Interviewer: The target is the bacterial iron transport protein FeoA: MLNDVKCGQRARIHCHHATGAMRRRLLDLGFVPHAEVDVIRRAPFGDPIQCRVANCCVTLSSSEAKLIEVDQEA

The starting antibody Fv is: VH: QVQLQQSGDDLVKPGASVKLSCKASGYTFTNNGMDWIKQRPGQGLEWIGRIYPSSGDAYYNEIFKGKATLTVDISSSTAYIQLSSLSSEDSAVYFCARTGYSYLGLAYWGQGTSVTVSS VL: DIQMTQSPASLSASVGETVTITCRTSGDEYALMAWYQQKQGKSPQLLVYNAKNLVDGVPSRFSGSGSVTQYTLKISSLQPEDFGNYYCQHYGGPLRTFGGGTKVEIK

Here is the predicted structure of the unmutated complex.
């Protein structure tokens, strides 16, 4: 999940576990399948999470990032 | 090179359980999920589920809930599937597979393990 | 729940012919589709990802197309090595449902 990606690391969006309006919101923010995401910063306890996607900075809650399935390159 | 090496074929009795293994190498085991797929003789592919080694979370096709249990051992880079209460319907080849980072489809497959529930 | 309908279940064609395999799904515009080839006794091999992108090394006579609810794998100028089973798979959600498969036999 995106929530498990360490600061300074990159991942690729696989799919969403979110449904309805939350899923639509995440897609509209640029978290689309195949997109690459950089994790920039994390607050203490992991909330919020600052990401870079499509060259834009986006802030996610930990609960949102737990619903975004990602892979990392080895 | 990414490699998935599966355990050897098994002949088992009805009602027993079996645990199959898939040893991963050539990548960081906790970076990717591991999928399991069933194929009965002469039949198509059935997706069983996926497990994420980083969290131990597993996601199942509903028809395999109660039949299959997915686990991992991070220290040995090995994924497992346990099949319970075996019947003739469970006689199949079982594959492990992993997504490709650039592809997101199942790019890497194990060789398969044949399970035969005795006659 | 994603439902997958793959057609035809089987087909026979001569070398040099063009064949088309279809998958219908209940997914949305973000649905992802993969296509696999499986030769008898072997593990499946990924041919197409994201509906239309060929995996490196796959011959250009294979092409994928479609979106949303209908996806197609086309094999132009069929070769003897192309016989076997073909499967679509939806993978744009938490569940990774395979189509029922298509057996391609060469006359």
């Amino acid at each position: 999940m995106l929530n498990d990606v360490k600061c300074g690391q990159r991942a690729r969006i696989h799919c969403h576990h979110a449904t309805g309006a939350m899923r639509r919101r995440l897609l509209d923010l640029g978290f689309v399948p195949h997109a690459e995401v950089d994790v920039i910063r994390r607050a203490p306890f992991g909330d919020p999470i600052q990401c870079r996607v499509a060259n834009c900075c986006v802030t996610l809650s930990s609960s949102e990032a737990k619903l975004i399935e990602v892979d990392q390159e080895a | 090179q990414v490699q998935l090496q599966q355990s050897g074929d098994d002949l088992v009795k009805p009602g027993a359980s079996v645990k199959l293994s898939c040893k991963a190498s050539g990548y960081t085991f906790t970076n990717n999920g591991m999928d399991w797929i069933k194929q009965r003789p002469g039949q198509g592919l059935e997706w069983i589920g996926r497990i994420y080694p980083s969290s131990g979370d597993a996601y199942y096709n509903e028809i395999f809930k109660g039949k299959a249990t997915l686990t991992v051992d991070i220290s040995s880079s090995t994924a497992y599937i346990q099949l319970s209460s075996l019947s003739s319907e469970d006689s199949a080849v079982y594959f492990c597979a992993r997504t490709g980072y650039s592809y997101l489809g199942l790019a890497y497959w194990g060789q398969g393990t044949s399970v035969t529930v005795s006659s | 729940d994603i439902q997958m309908t793959q057609s035809p279940a089987s087909l026979s064609a001569s070398v040099g012919e063009t064949v088309t395999i279809t998958c219908r799904t209940s997914g949305d515009e973000y649905a992802l589709m993969a296509w696999y080839q499986q030769k008898q006794g072997k593990s499946p091999q990924l041919l197409v990802y994201n509906a239309k992108n060929l995996v490196d090394g796959v011959p250009s006579r294979f092409s994928g197309s479609g979106s949303v609810t209908q996806y197609t794998l086309k094999i132009s100028s069929l070769q003897p090595e192309d016989f076997g089973n073909y499967y679509c798979q939806h993978y744009g959600g938490p569940l990774r449902t395979f189509g029922g498969g298509t057996k391609v036999e060469i006359k």

Where does it sit?

Designer: Across strands bearing R12, H14, H34, E69 and D71, reaching the neighbouring loops and the helix containing R23. Target residues have no prefix, H: and L: mark the heavy and light chains, and numbering is sequential along each. Every structure and outcome here is predicted, with nothing measured in a lab.

Interviewer: What does H:S102R do, in CDR-H3?

Designer: The serine only grazes R12 and H34. Arginine is expected to enhance affinity, and this mutant becomes the reference. It touches the target just as lightly, but H:N32 gains a hydrogen bond to the Q72 backbone, so the benefit may be indirect.

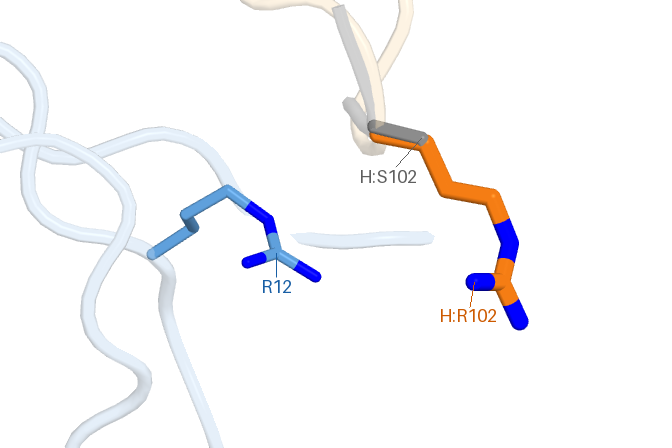
H:S102R near R12, with the old side chain gray, the new one orange and target residues blue. Each close-up shows one of several predicted models, with close polar atoms joined by dashes; the description keeps to bonds found in a majority of the models.

Interviewer: And H:Y27F + H:N31D + H:L104F?

Designer: H:Y27 brushes A74, H:N31 bonds to the backbone of Q72 and E73, and H:L104 rests against R12, H14, H34 and D71. Predicted affinity is far lower. The aspartate loses those bonds, and the backbone bonds from H:Y101 to R12 and L:Y91 to H14 disappear. Added charge near acidic residues or added bulk could be responsible.

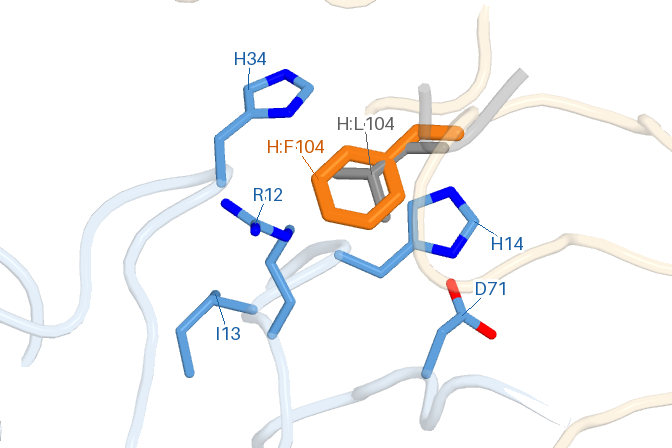
H:L104F among R12, I13, H14, H34 and D71.

Interviewer: What about H:N31H + H:Y52W + L:A31G?

Designer: H:N31 holds Q72 and E73, H:Y52 hydrogen-bonds to E69, and L:A31 has no stable contact. The mutant comes out far behind in the prediction. Histidine preserves the backbone bonds, while tryptophan lies against E69 without bonding. Its bulk may fit poorly, though the replacements cannot be separated.

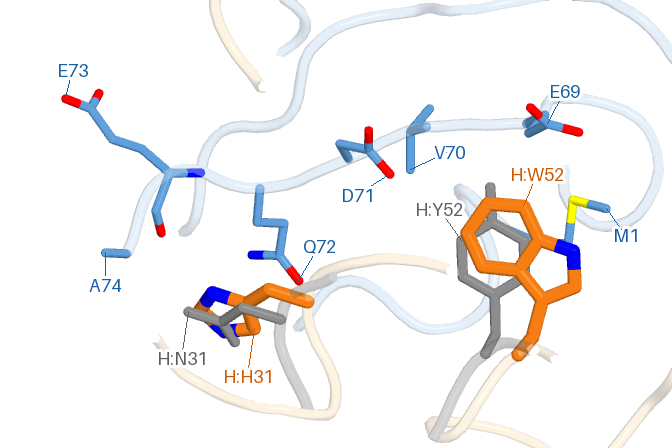
H:N31H + H:Y52W beside M1 and E69 through A74.

Interviewer: Suppose H:Y52N is made alone?

Designer: Replacing the CDR-H2 tyrosine that leans on and bonds to E69 is expected to reduce affinity. Asparagine merely skims M1, and the links from H:N32 to Q72 and H:R50 to D71 go. In this setting, it apparently finds no substitute partner.

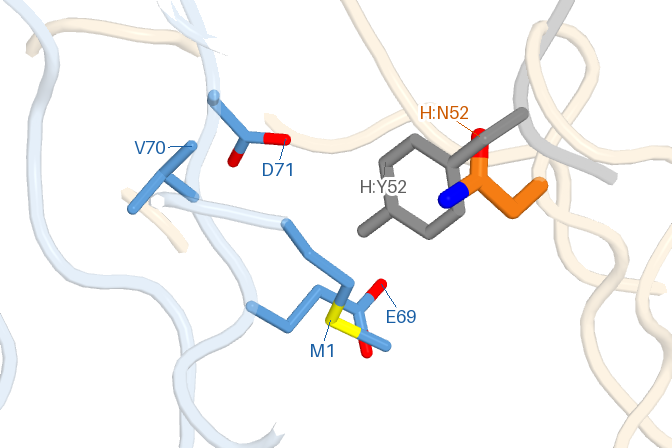
H:Y52N with M1, E69, V70 and D71.

Interviewer: How does L:G93Q fare?

Designer: This CDR-L3 glycine hardly meets C15, and predicted affinity stays about level, so the reference stands. Glutamine is equally peripheral. The salt bridge from H:R50 to D71 is lost here too, suggesting it is dispensable.

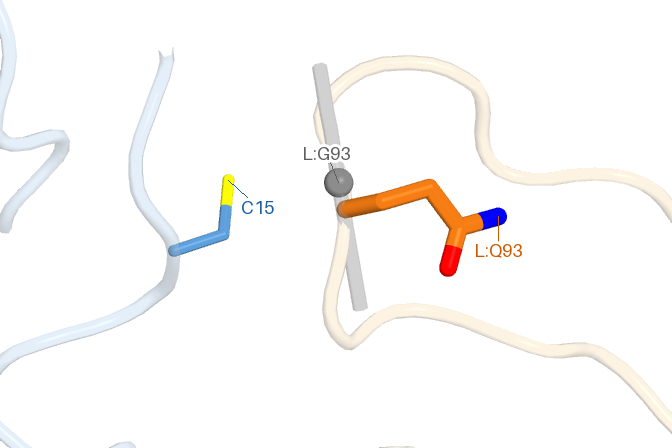
L:G93Q next to C15.

Interviewer: Take H:N32R + H:Y52F + H:L104V.

Designer: The originals bond to Q72, bond to E69 and nestle among R12, H14, H34 and D71, respectively. Predicted affinity is much lower. No reliable binding arrangement emerges, so any explanation is tentative: lengthening one residue, removing a hydroxyl and shortening the leucine may disturb too much together.

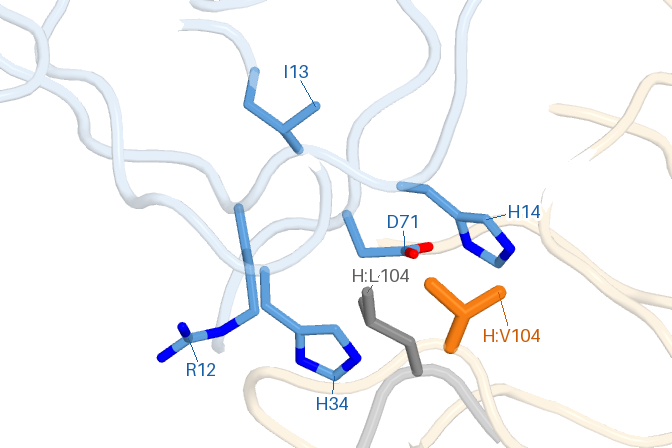
H:L104V overlaid on the reference pose, with R12, I13, H14, H34 and D71.

Interviewer: What happens with L:Y91E?

Designer: The tyrosine lies against H14, makes a backbone bond to it and also bonds to H34. Glutamate is expected to reduce affinity sharply. It still bonds to H14 but loses H34 and approaches the negative E69, while H:Y101 loses its R12 bond. Trading the ring for an acid probably suits this spot poorly.

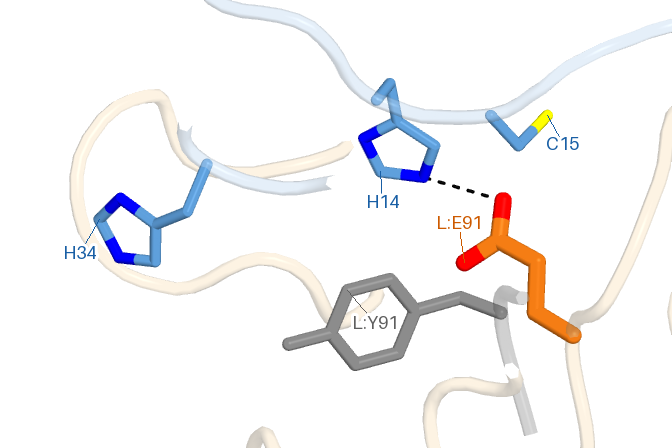
L:Y91E with H14, C15 and H34.

Interviewer: And H:Y101F + H:Y103R + L:Y91D?

Designer: H:Y101 spans A11, R12 and D71 through E73, bonding to R12 and E36. H:Y103 grazes H34, and L:Y91 holds H14 and H34. This mutant falls far behind in the prediction, with no dependable pose. Removing the hydroxyl at H:101 and placing another acid at L:91 are both plausible causes.

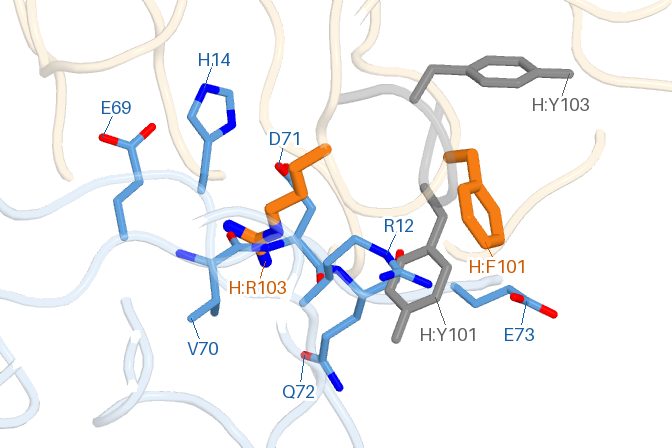
H:Y101F + H:Y103R overlaid on the reference pose, with R12, H14 and E69 through E73.

Interviewer: What about H:L104Y by itself?

Designer: Leucine sits among R12, H14, H34 and D71. With tyrosine, predicted affinity is far lower. The ring no longer contacts D71, and H:Y101 loses A11 and its bonds to R12 and E36. The extra bulk likely displaces CDR-H3, which would also fit the phenylalanine mutant.

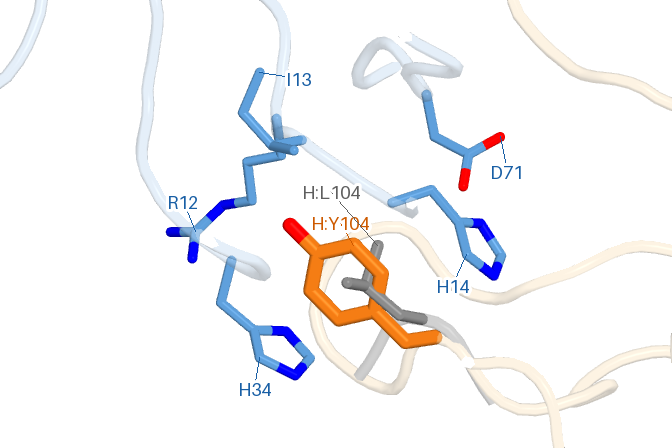
H:L104Y among R12, I13, H14, H34 and D71.

Interviewer: How about H:N31H + H:Y52N + H:G100S?

Designer: H:N31 holds Q72 and E73, H:Y52 holds E69, and H:G100 has no lasting contact. The combination comes out ahead in the prediction and is the new reference. Histidine keeps the backbone bonds, serine brushes D71, and H:N52 now bonds to D4. H:R50 settles against E69, and H:Y101 against E36. H:Y52N was unfavourable alone, so its companions may help it find a partner, but none earns individual credit.

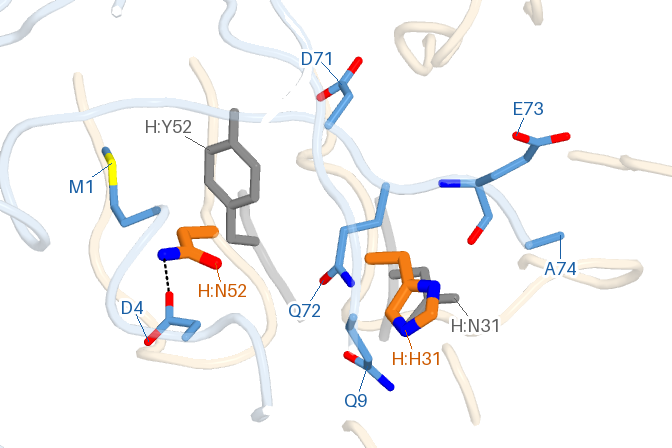
H:N31H + H:Y52N with M1, D4, Q9 and D71 through A74.

Interviewer: What does L:Y91E do on this background?

Designer: Here the tyrosine has its backbone bond and packing with H14. Predicted affinity is lower, though less dramatically than before. Glutamate bonds to H14 but no longer packs against it, again suggesting that an acid cannot stand in for the ring.

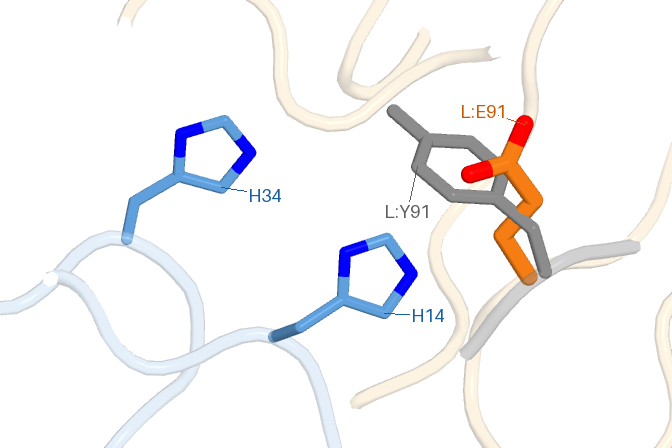
L:Y91E beside H14 and H34.

Interviewer: And L:G93Q here?

Designer: Glycine still just skims C15. The prediction is essentially unchanged, and glutamine is not kept. It hardly engages C15, although L:P94 gains contact with C15 and H16 while H:Y59 loses M1. This edge position seems tolerant.

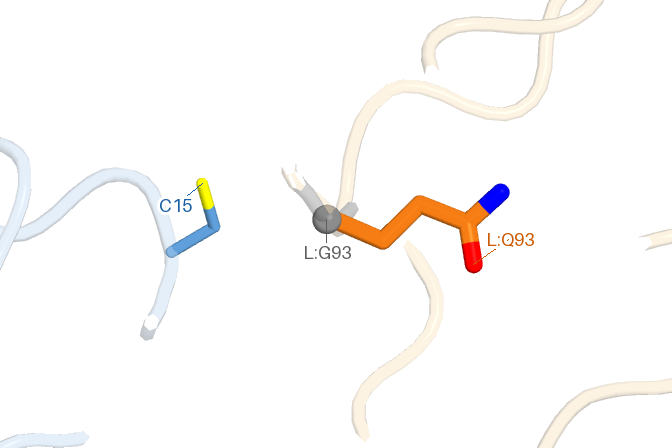
L:G93Q near C15.

Interviewer: What of H:S54P, in CDR-H2?

Designer: Serine touches D4 and hydrogen-bonds to it. Proline is expected to enhance affinity and joins the reference. It keeps the contact without the bond, while H:N52 gains a bond to the M1 backbone and H:N32 one to D71. Proline restricts the backbone, so it may hold the loop in a useful shape.

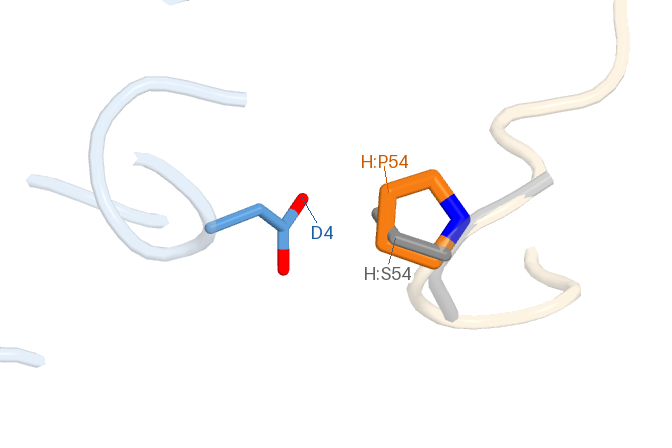
H:S54P against D4.

Interviewer: And H:S100P, in CDR-H3?

Designer: That serine lightly touches D71. The mutant lands far behind in the prediction. Proline's own contact is similar, but the bonds from H:T99 to D71 and H:N32 to Q72 vanish, as does H:Y101's packing on E36. It probably distorts a loop that accommodates glycine or serine.

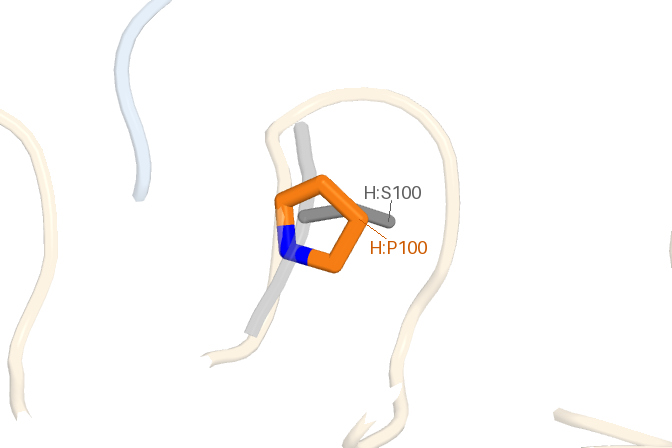
H:S100P, with no target residue near enough to be drawn.

Interviewer: What does L:R96I change?

Designer: This CDR-L3 arginine hydrogen-bonds to H14 and forms a salt bridge with E69. Isoleucine is expected to reduce affinity greatly. It makes no stable contact, and H:R50 stops packing on E69. A shorter, nonpolar side chain presumably leaves both polar partners unsatisfied.

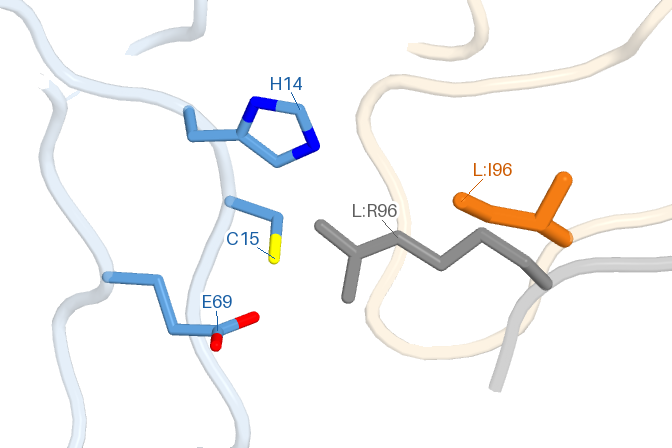
L:R96I with H14, C15 and E69.

Interviewer: And H:N32D + H:R102K + L:L32P?

Designer: H:N32 bonds to D71 and the Q72 backbone, H:R102 grazes H34, and L:L32 rests on P33. Predicted affinity is much lower. Proline retains P33 and lysine makes no steady contact, while aspartate loses the bonds and puts negative charge beside D71. Repulsion is a likely contributor, though not isolated.

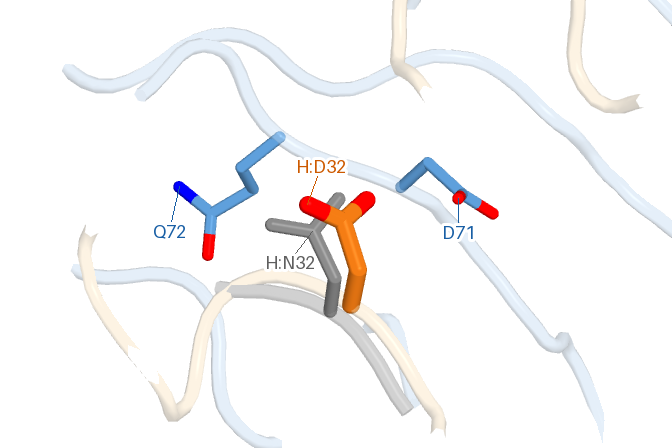
H:N32D beside D71 and Q72.

Interviewer: Which design is best overall?

Designer: The one carrying H:N31H + H:Y52N + H:S54P + H:G100S + H:S102R, with a confidently modelled interface and far higher predicted affinity than the start: VH: QVQLQQSGDDLVKPGASVKLSCKASGYTFTHNGMDWIKQRPGQGLEWIGRINPPSGDAYYNEIFKGKATLTVDISSSTAYIQLSSLSSEDSAVYFCARTSYRYLGLAYWGQGTSVTVSS VL: DIQMTQSPASLSASVGETVTITCRTSGDEYALMAWYQQKQGKSPQLLVYNAKNLVDGVPSRFSGSGSVTQYTLKISSLQPEDFGNYYCQHYGGPLRTFGGGTKVEIK

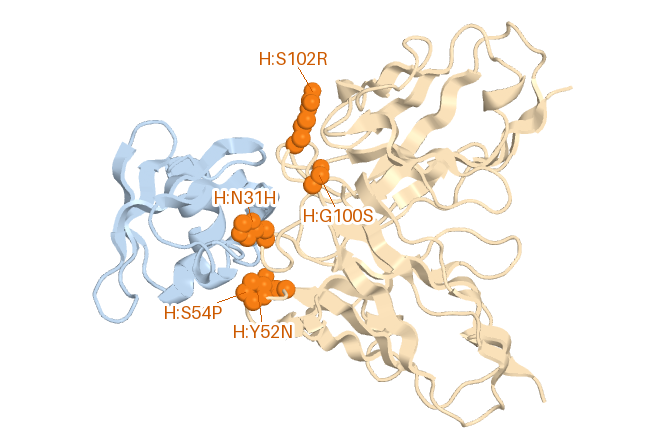
The whole final complex, with the target pale blue, the binder pale orange and side chains that differ from the start as orange spheres.

Interviewer: So what does FeoA want from a binder?

Designer: Centrally, the predictions favor tyrosine at H:101, reaching R12 and E36, a medium aliphatic side chain at H:104, and an aromatic ring at L:91 against H14. They favor arginines at L:96 and H:50 facing E69, and neutral polar residues at H:31, H:32 and H:99 along D71 through E73. Toward M1 and D4, they favor proline at H:54 and asparagine at H:52, the latter only alongside its companion replacements. Arginine at H:102 appears to help indirectly, while L:93 accepts glycine or glutamine. They disfavor acids at L:91 or facing D71, aromatic bulk at H:104, proline at H:100 and a nonpolar replacement for L:R96.